# Shaping a nanobody interface against a bacterial ATP-binding protein

The target was a bacterial ATP-binding protein, or possibly one domain of it: MKELTIDATIENIGKVTAFVDEQLEQLNCPLKAQMQIDIAIDELFGNIAHYAYNPETGPATVRVDVLQEPLSVVVTFIDNGIAYDPLAREDPNVALTAQEREIGGLGIYIVKKSMDEISYEYKDGQNILRIKKELLD

The starting nanobody, numbered sequentially along its chain, was: QVQLQESGGGLVQAGGSLRLSCVASGRIPSNRIMVWFRQAPGKERKFVAAIALDITVYAESVKGRFTISRDNAKNTVHLQMNSLKPEDTAVYYCHSYSRSSGQEYWGKGTQVTVSS

Co-folded model of the target and the binder:
Amino acid sequence: MKELTIDATIENIGKVTAFVDEQLEQLNCPLKAQMQIDIAIDELFGNIAHYAYNPETGPATVRVDVLQEPLSVVVTFIDNGIAYDPLAREDPNVALTAQEREIGGLGIYIVKKSMDEISYEYKDGQNILRIKKELLD
Amino acid sequence: QVQLQESGGGLVQAGGSLRLSCVASGRIPSNRIMVWFRQAPGKERKFVAAIALDITVYAESVKGRFTISRDNAKNTVHLQMNSLKPEDTAVYYCHSYSRSSGQEYWGKGTQVTVSS
């Protein structure tokens, strides 16, 4: 298990992606799975940056855990902002505009379809969102 | 910088088909979300379809009639439009966005006109 705590800003998404990718590379993660996880980081950390502390800024923690049987990675996103469940959003099948918020809703839908497990809970003042991806071909 | 160029629009009778293409001038990572939007005269730009890797998403109004696909070797995204209706008349835009870069790319659009 390794953690990164960093300000939840759009500018920091690249640092989070690099942090997670380094660990995926050590696991010989298949390219497709890595790309799916990178999309998830972009969307999920971006949502924290947009919603959790708006209009202010606050920290988020990204945790990477490795499971066996089957070999899997679990990425956990934790923030101390306002309670917000991104998984409760409707399907993006409504008439969407080209606005960033509409694209973000589309992104969450794609994350749900690409991960093996995704879950949200609000506990002890924290939003906790977990994704799991199996790394076997 | 990436530039997006749409093609394949035109005039077609209701019930007909068109195939739109969106070619990127630079390499776009296959994990970016590529989107088709459309804008009818006097209306807001509306979502049509999206693709990321092998995941596809469709607006309800086009589901079953339109198919989005990607040819990574040619850096191209396609929109196959079947069973076209006059309500599909619009300028169709190709779009790419990345939260990590904050950059979004739009094509200039291609006109689709469906006559009754």
């Amino acid at each position: 298990m390794k953690e990164l705590t960093i300000d939840a800003t759009i500018e920091n998404i690249g640092k989070v992606t690099a942090f997670v990718d380094e660990q995926l590379e050590q696991l010989n993660c298949p390219l497709k799975a890595q790309m799916q996880i990178d999309i998830a980081i972009d969307e999920l950390f971006g949502n924290i940056a947009h919603y959790a502390y708006n209009p202010e800024t606050g920290p988020a923690t990204v945790r990477v855990d490795v499971l066996q049987e089957p070999l899997s990675v679990v990425v956990t996103f934790i923030d101390n902002g306002i309670a917000y469940d991104p998984l409760a959003r409707e399907d993006p099948n409504v008439a969407l505009t080209a606005q960033e918020r509409e694209i973000g809703g589309l992104g969450i839908y794609i994350v749900k379809k690409s991960m093996d497990e995704i879950s949200y809970e609000y506990k002890d003042g924290q939003n906790i969102l977990r994704i799991k991806k199996e790394l076997l071909d | 910088q990436v530039q997006l160029q749409e093609s394949g629009g035109g005039l077609v009778q209701a019930g007909g088909s068109l195939r739109l293409s969106c070619v990127a001038s630079g390499r776009i990572p296959s994990n970016r979300i590529m989107v088709w939007f459309r804008q009818a005269p006097g209306k807001e730009r509306k979502f049509v379809a999206a693709i990321a890797l092998d995941i596809t998403v469709y607006a309800e109004s086009v589901k079953g009639r339109f198919t989005i696909s990607r040819d990574n070797a040619k850096n191209t995204v396609h929109l196959q439009m079947n069973s076209l209706k006059p309500e599909d008349t619009a300028v169709y835009y190709c779009h790419s966005y990345s939260r990590s870069s904050g950059q979004e790319y739009w094509g200039k659009g291609t006109q689709v006109t469906v006559s009754s």

All structures and outcomes below were computed predictions, not measurements of binding.

## Positions in and around the CDR loops

The first step swapped I to W at position 55, in CDR2, and was predicted to weaken binding. I55 had rested against target I110 and K113. The indole kept I110 but traded K113 for target K32 and S114, suggesting that so large a ring could not sit where isoleucine had. The starting design remained the incumbent, the best so far and the basis for the next swap.

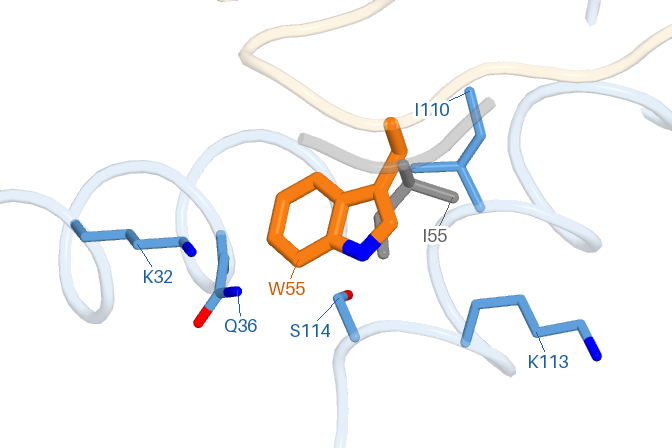
I to W at position 55, with the old side chain gray, the new one orange, and target K32, I110, K113 and S114 blue. Throughout, dashed lines are the polar contacts of just the one model drawn; the text goes by what most predictions agree on, which may be fewer bonds.

Swapping R to H at position 32, in CDR1, left predicted binding about the same. Neither side chain touched the target consistently, and although a few contacts elsewhere lapsed, they seemed to matter little. The swap was not retained.

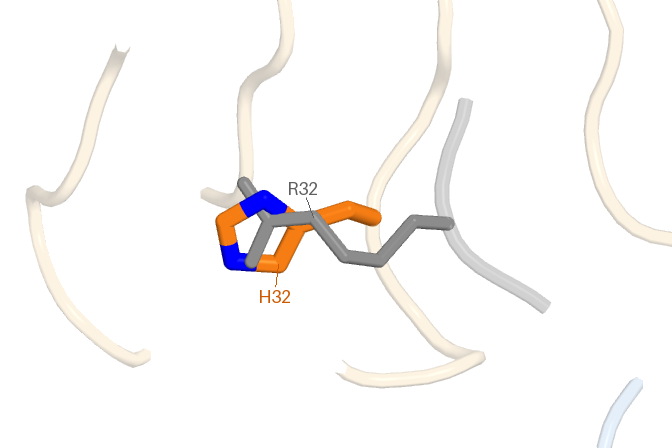
R to H at position 32, with no target residue near enough to draw.

The next step paired N to T at position 31 with R to H at position 99, and the variant was predicted to bind more tightly. In CDR1, T31 met target M35 and I39 as asparagine had. In CDR3, H99 gave up arginine's salt bridges to target E43 and E100, kept the backbone hydrogen bond to D42, and formed hydrogen bonds to E43 and H50. A compact polar ring may have suited this site better than a long, flexible cation, although neither swap was tested alone. Both entered the incumbent.

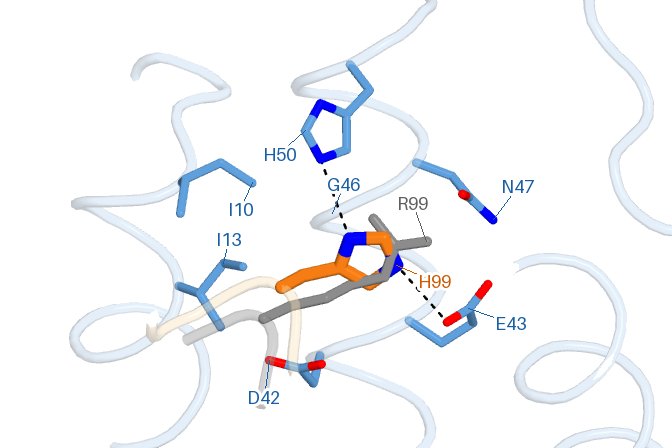
R to H at position 99, beside target D42, E43, G46 and H50.

## CDR2 and CDR3 against the target helices

Three swaps together, L to V at position 53, I to F at position 55 and Y to R at position 97, were predicted to bind worse. L53 had spanned target M35, Q36 and I39, whereas the shorter valine reached only M35. F55 exchanged target S114 for Y109, and R97 gained a salt bridge to target E43. Lost packing may have outweighed the new charge pair, and the incumbent stood.

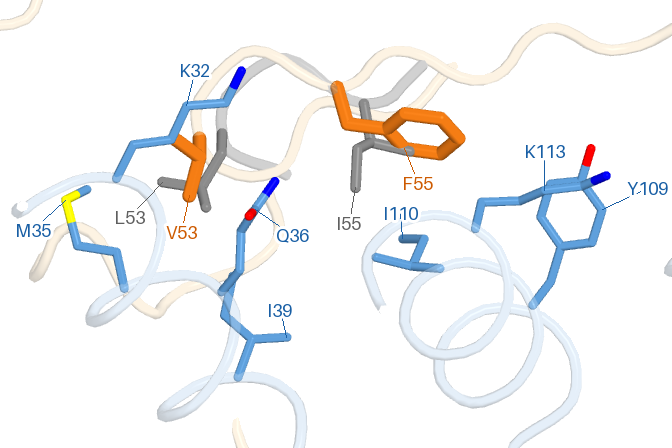
I to F at position 55 and L to V at position 53, with target M35, I39, Y109 and I110.

Combining D to A at position 54 with V to F at position 57 was predicted to be severely damaging. Alanine removed the salt bridge to target K32, while F57 added target P92 to valine's partners, L106 and Y109. Either the missing charge or crowding by the ring could have been responsible, and both swaps were dropped.

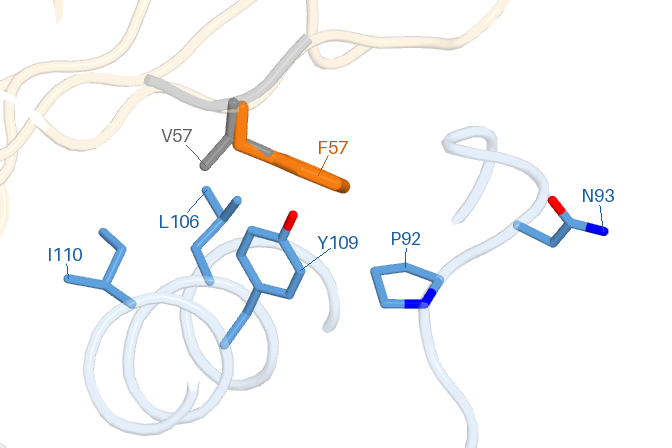
V to F at position 57, near target P92, L106 and Y109.

With I to S at position 33, H to Y at position 95 and H to D at position 99, the nanobody was far less likely to bind, by the model. The original residues had touched target I110, I103 and the D42–E43 pair, respectively. The variant could not be placed reliably, so repulsion between D99 and that acidic pair was only a conjecture. It was discarded.

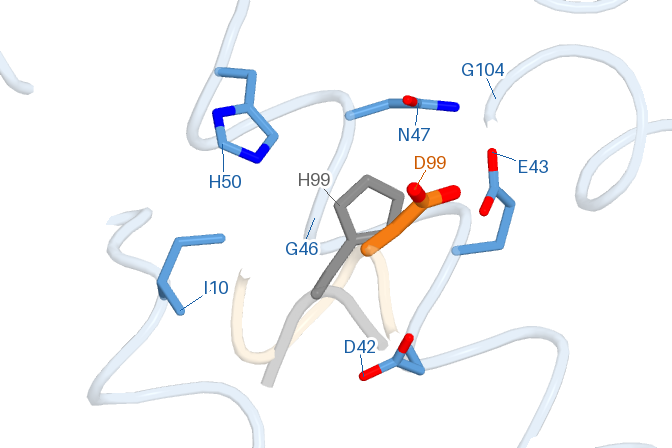
H to D at position 99, laid onto the earlier design's pose, with target D42, E43 and H50.

The following step swapped D to W at position 54, S to E at position 98 and H to Q at position 99, and predicted binding was much weaker. W54 lay against target K32 and Q36 without a salt bridge, E98 found no lasting partner, and Q99 only grazed the surface where histidine had made hydrogen bonds. Polar anchoring thus appeared to suffer in both loops, and nothing was kept.

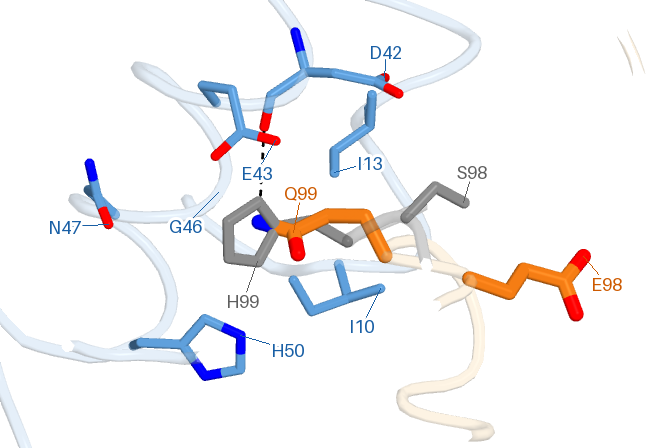
H to Q at position 99 and S to E at position 98, facing target D42, E43 and H50.

Swapping L to R at position 53 and D to F at position 54 was predicted to weaken binding greatly. No dependable pose emerged. Arginine plausibly fitted poorly beside hydrophobic target M35 and I39, particularly with no aspartate left to offset target K32. The incumbent was unchanged.

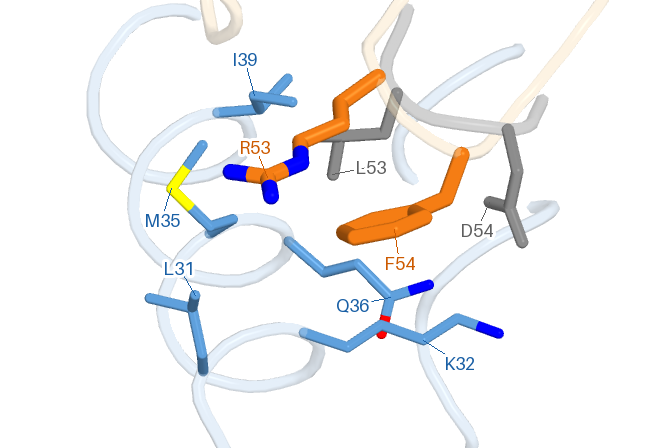
L to R at position 53 and D to F at position 54, with target K32, M35, Q36 and I39.

A variant carrying L to N at position 53 and S to T at position 100 was predicted to bind far worse. Polar N53 held target M35 but lost Q36 and I39. T100 preserved serine's hydrogen bonds to target D42 but left I13, and binder H99 lost its bond to target H50. The damage could have come from either loop, and neither swap survived.

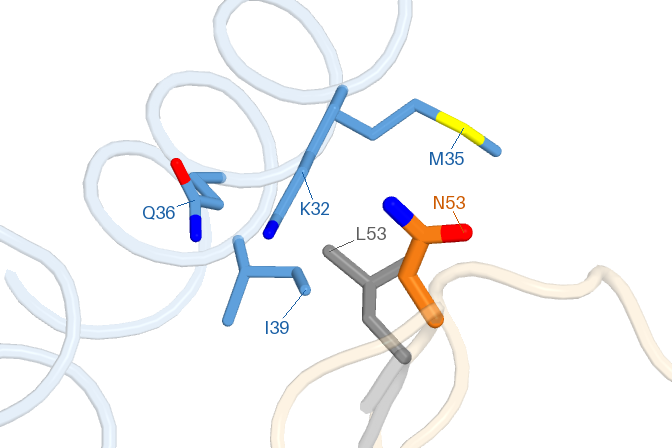
L to N at position 53, beside target M35, Q36 and I39.

Next came S to E at position 30, L to F at position 53 and D to Y at position 54, which together were predicted to bind more weakly. E30 settled against target M35, and Y54 replaced the salt bridge with hydrogen bonds to target K32 and Q36. F53 touched target K32 and M35 but, like valine and asparagine, missed Q36 and I39, hinting that leucine's shape mattered. The set was rejected.

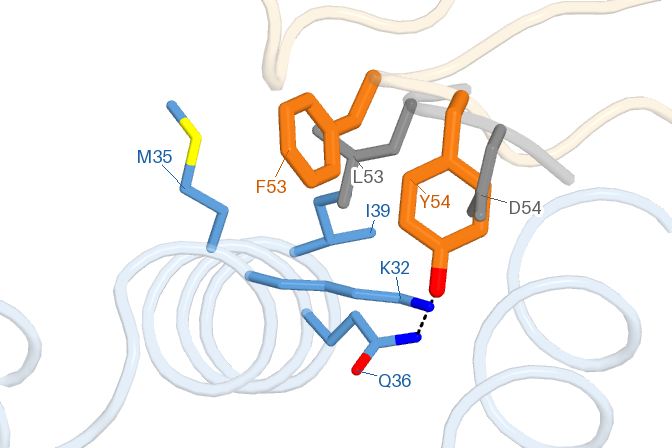
L to F at position 53 and D to Y at position 54, near target K32, M35 and Q36.

## The contact surface and its margins

The single swap of M to D at position 34, in CDR1, was predicted to strengthen binding. Neither residue had a stable target contact, but binder T31 shifted from target M35 to D38 and D42. The loop may have been repositioned, though the contacts did not explain the gain. D34 was carried forward.

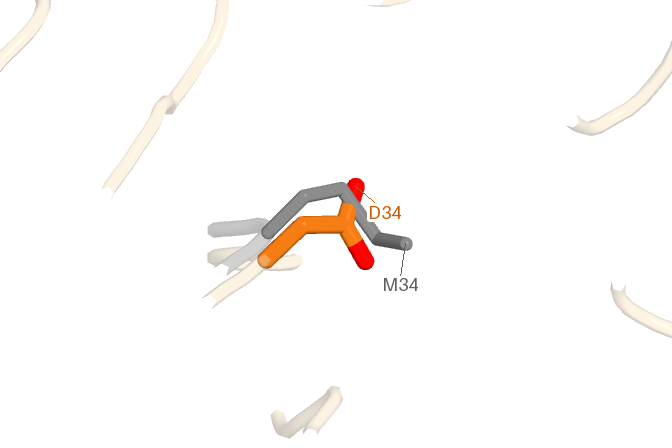
M to D at position 34, with no target residue close enough to show.

Swapping V to W at position 57 made the nanobody less likely to bind, by the model. Like phenylalanine, tryptophan reached target P92 as well as L106 and Y109. Tested alone, it suggested that this hydrophobic patch preferred a small branched side chain to an aromatic ring. V57 stayed.

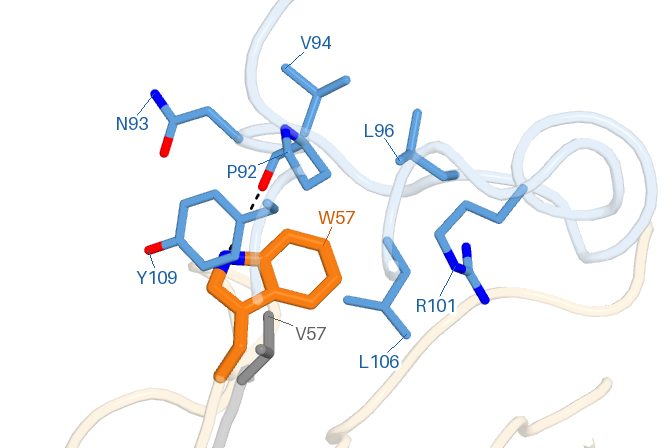
V to W at position 57, with target P92, L106 and Y109.

A step combining I to V at position 55, S to K at position 98 and S to D at position 101 was predicted to be advantageous. V55 kept target I110 and K113 and added S114. K98, like serine, only brushed target D42, though its charge may have complemented that acidic region, and position 101 still had no steady partner. Binder T31 returned to target M35. No single swap could be credited, and all three joined the incumbent.

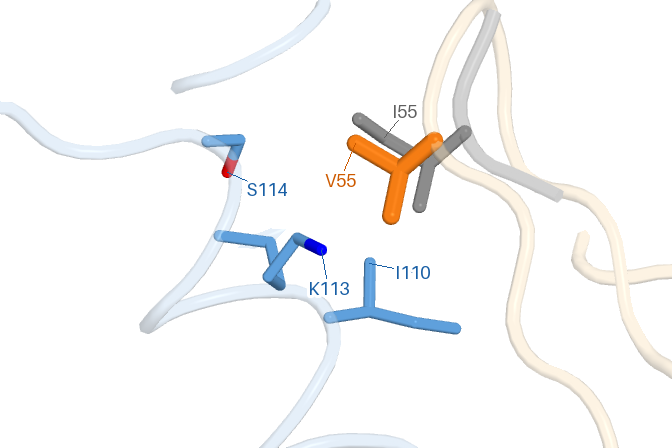
I to V at position 55, against target I110, K113 and S114.

## CDR3 at target D42, and the neighbouring loops

Swapping K to R at position 98 and S to P at position 100 was predicted to weaken binding sharply. R98 gained a salt bridge to target D42, but P100 lost serine's contact with target I13 and its hydrogen bonds to D42. Binder H99 also lost its bonds to target D42 and E43. Proline, which lacks a backbone NH and restricts loop shape, was the likelier cause. The incumbent held.

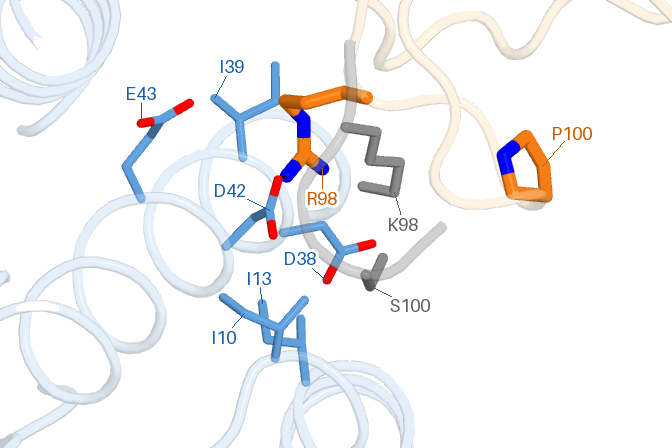
K to R at position 98 and S to P at position 100, with target I13, I39, D42 and E43.

After I to W at position 33, D to S at position 54 and S to K at position 100, the design was predicted to bind much more weakly. I33 had lain against target E43 and I110, D54 had paired with target K32, and S100 had bonded to target D42. Without a trustworthy pose, the loss could not be traced to one site, and the swaps were set aside.

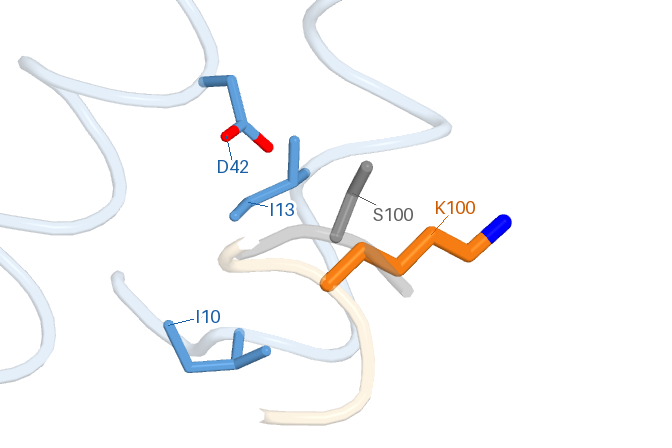
S to K at position 100, near target I10, I13 and D42.

The swap of T to I at position 56, in CDR2, was predicted to be tolerated, without clear gain. Neither residue engaged the target steadily, and a new contact between framework F47 and target P92 made no evident difference. T56 remained.

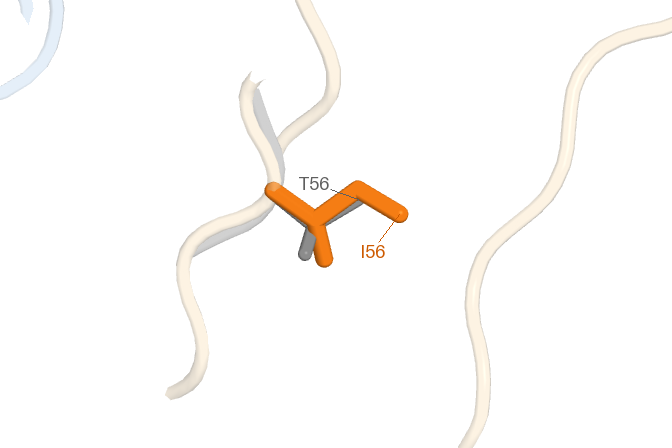
T to I at position 56, with no target residue within drawing range.

Together, D to A at position 54, S to H at position 100 and E to Y at position 104 left predicted binding essentially unchanged. A54 lost target K32, and binder H99 lost its hydrogen bond to target E43. However, H100 kept the backbone bond to target D42 while touching I13 and G14, Y104 met target R101, and binder K98 paired with target D38. Gains may have balanced losses, and the K32 salt bridge appeared dispensable in this setting. The swaps were not adopted.

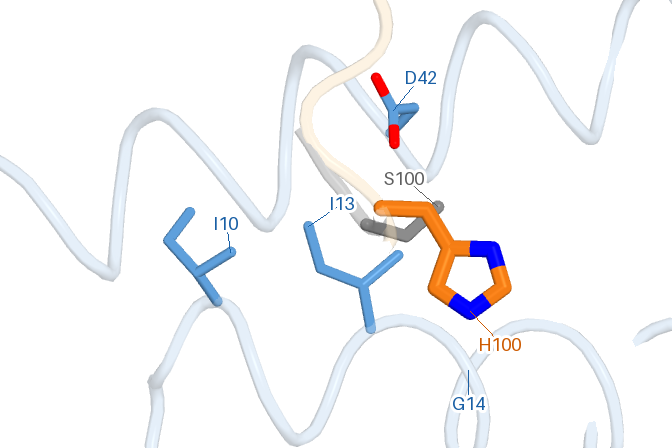
S to H at position 100, beside target I13, G14 and D42.

## The interface as a whole

The best design carried T31, D34, V55, K98, H99 and D101, and was predicted to bind far more tightly than the start: QVQLQESGGGLVQAGGSLRLSCVASGRIPSTRIDVWFRQAPGKERKFVAAIALDVTVYAESVKGRFTISRDNAKNTVHLQMNSLKPEDTAVYYCHSYKHSDGQEYWGKGTQVTVSS

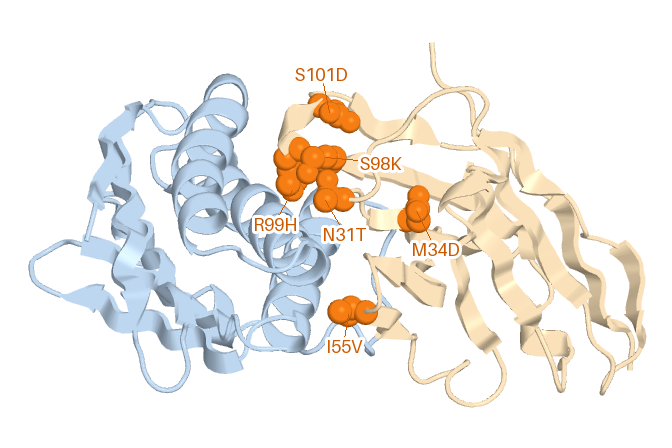
The whole complex, with the target pale blue, the binder pale orange and side chains that differ from the start as orange spheres.

The predictions favored a binder that met the target's acidic D42 and E43 with hydrogen bonds from CDR3. This meant histidine at position 99 and, at position 100, a residue such as serine that kept both the backbone bond to target D42 and contact with I13. In CDR2 they favored modest aliphatic side chains: leucine at 53 across target M35, Q36 and I39, valine at 55 against I110 and K113, and valine at 57 against L106 and Y109. Aspartate at 54 complemented target K32 but was not always required. Binder T31 and I33, with framework residues including F37, F47 and W106, completed the surface, while aspartate at 34 helped without a steady contact.

The predictions disfavored aromatic bulk at positions 55 and 57. On the less direct evidence of combined swaps, they also argued against replacing L53, I33 or H99, and against proline at position 100.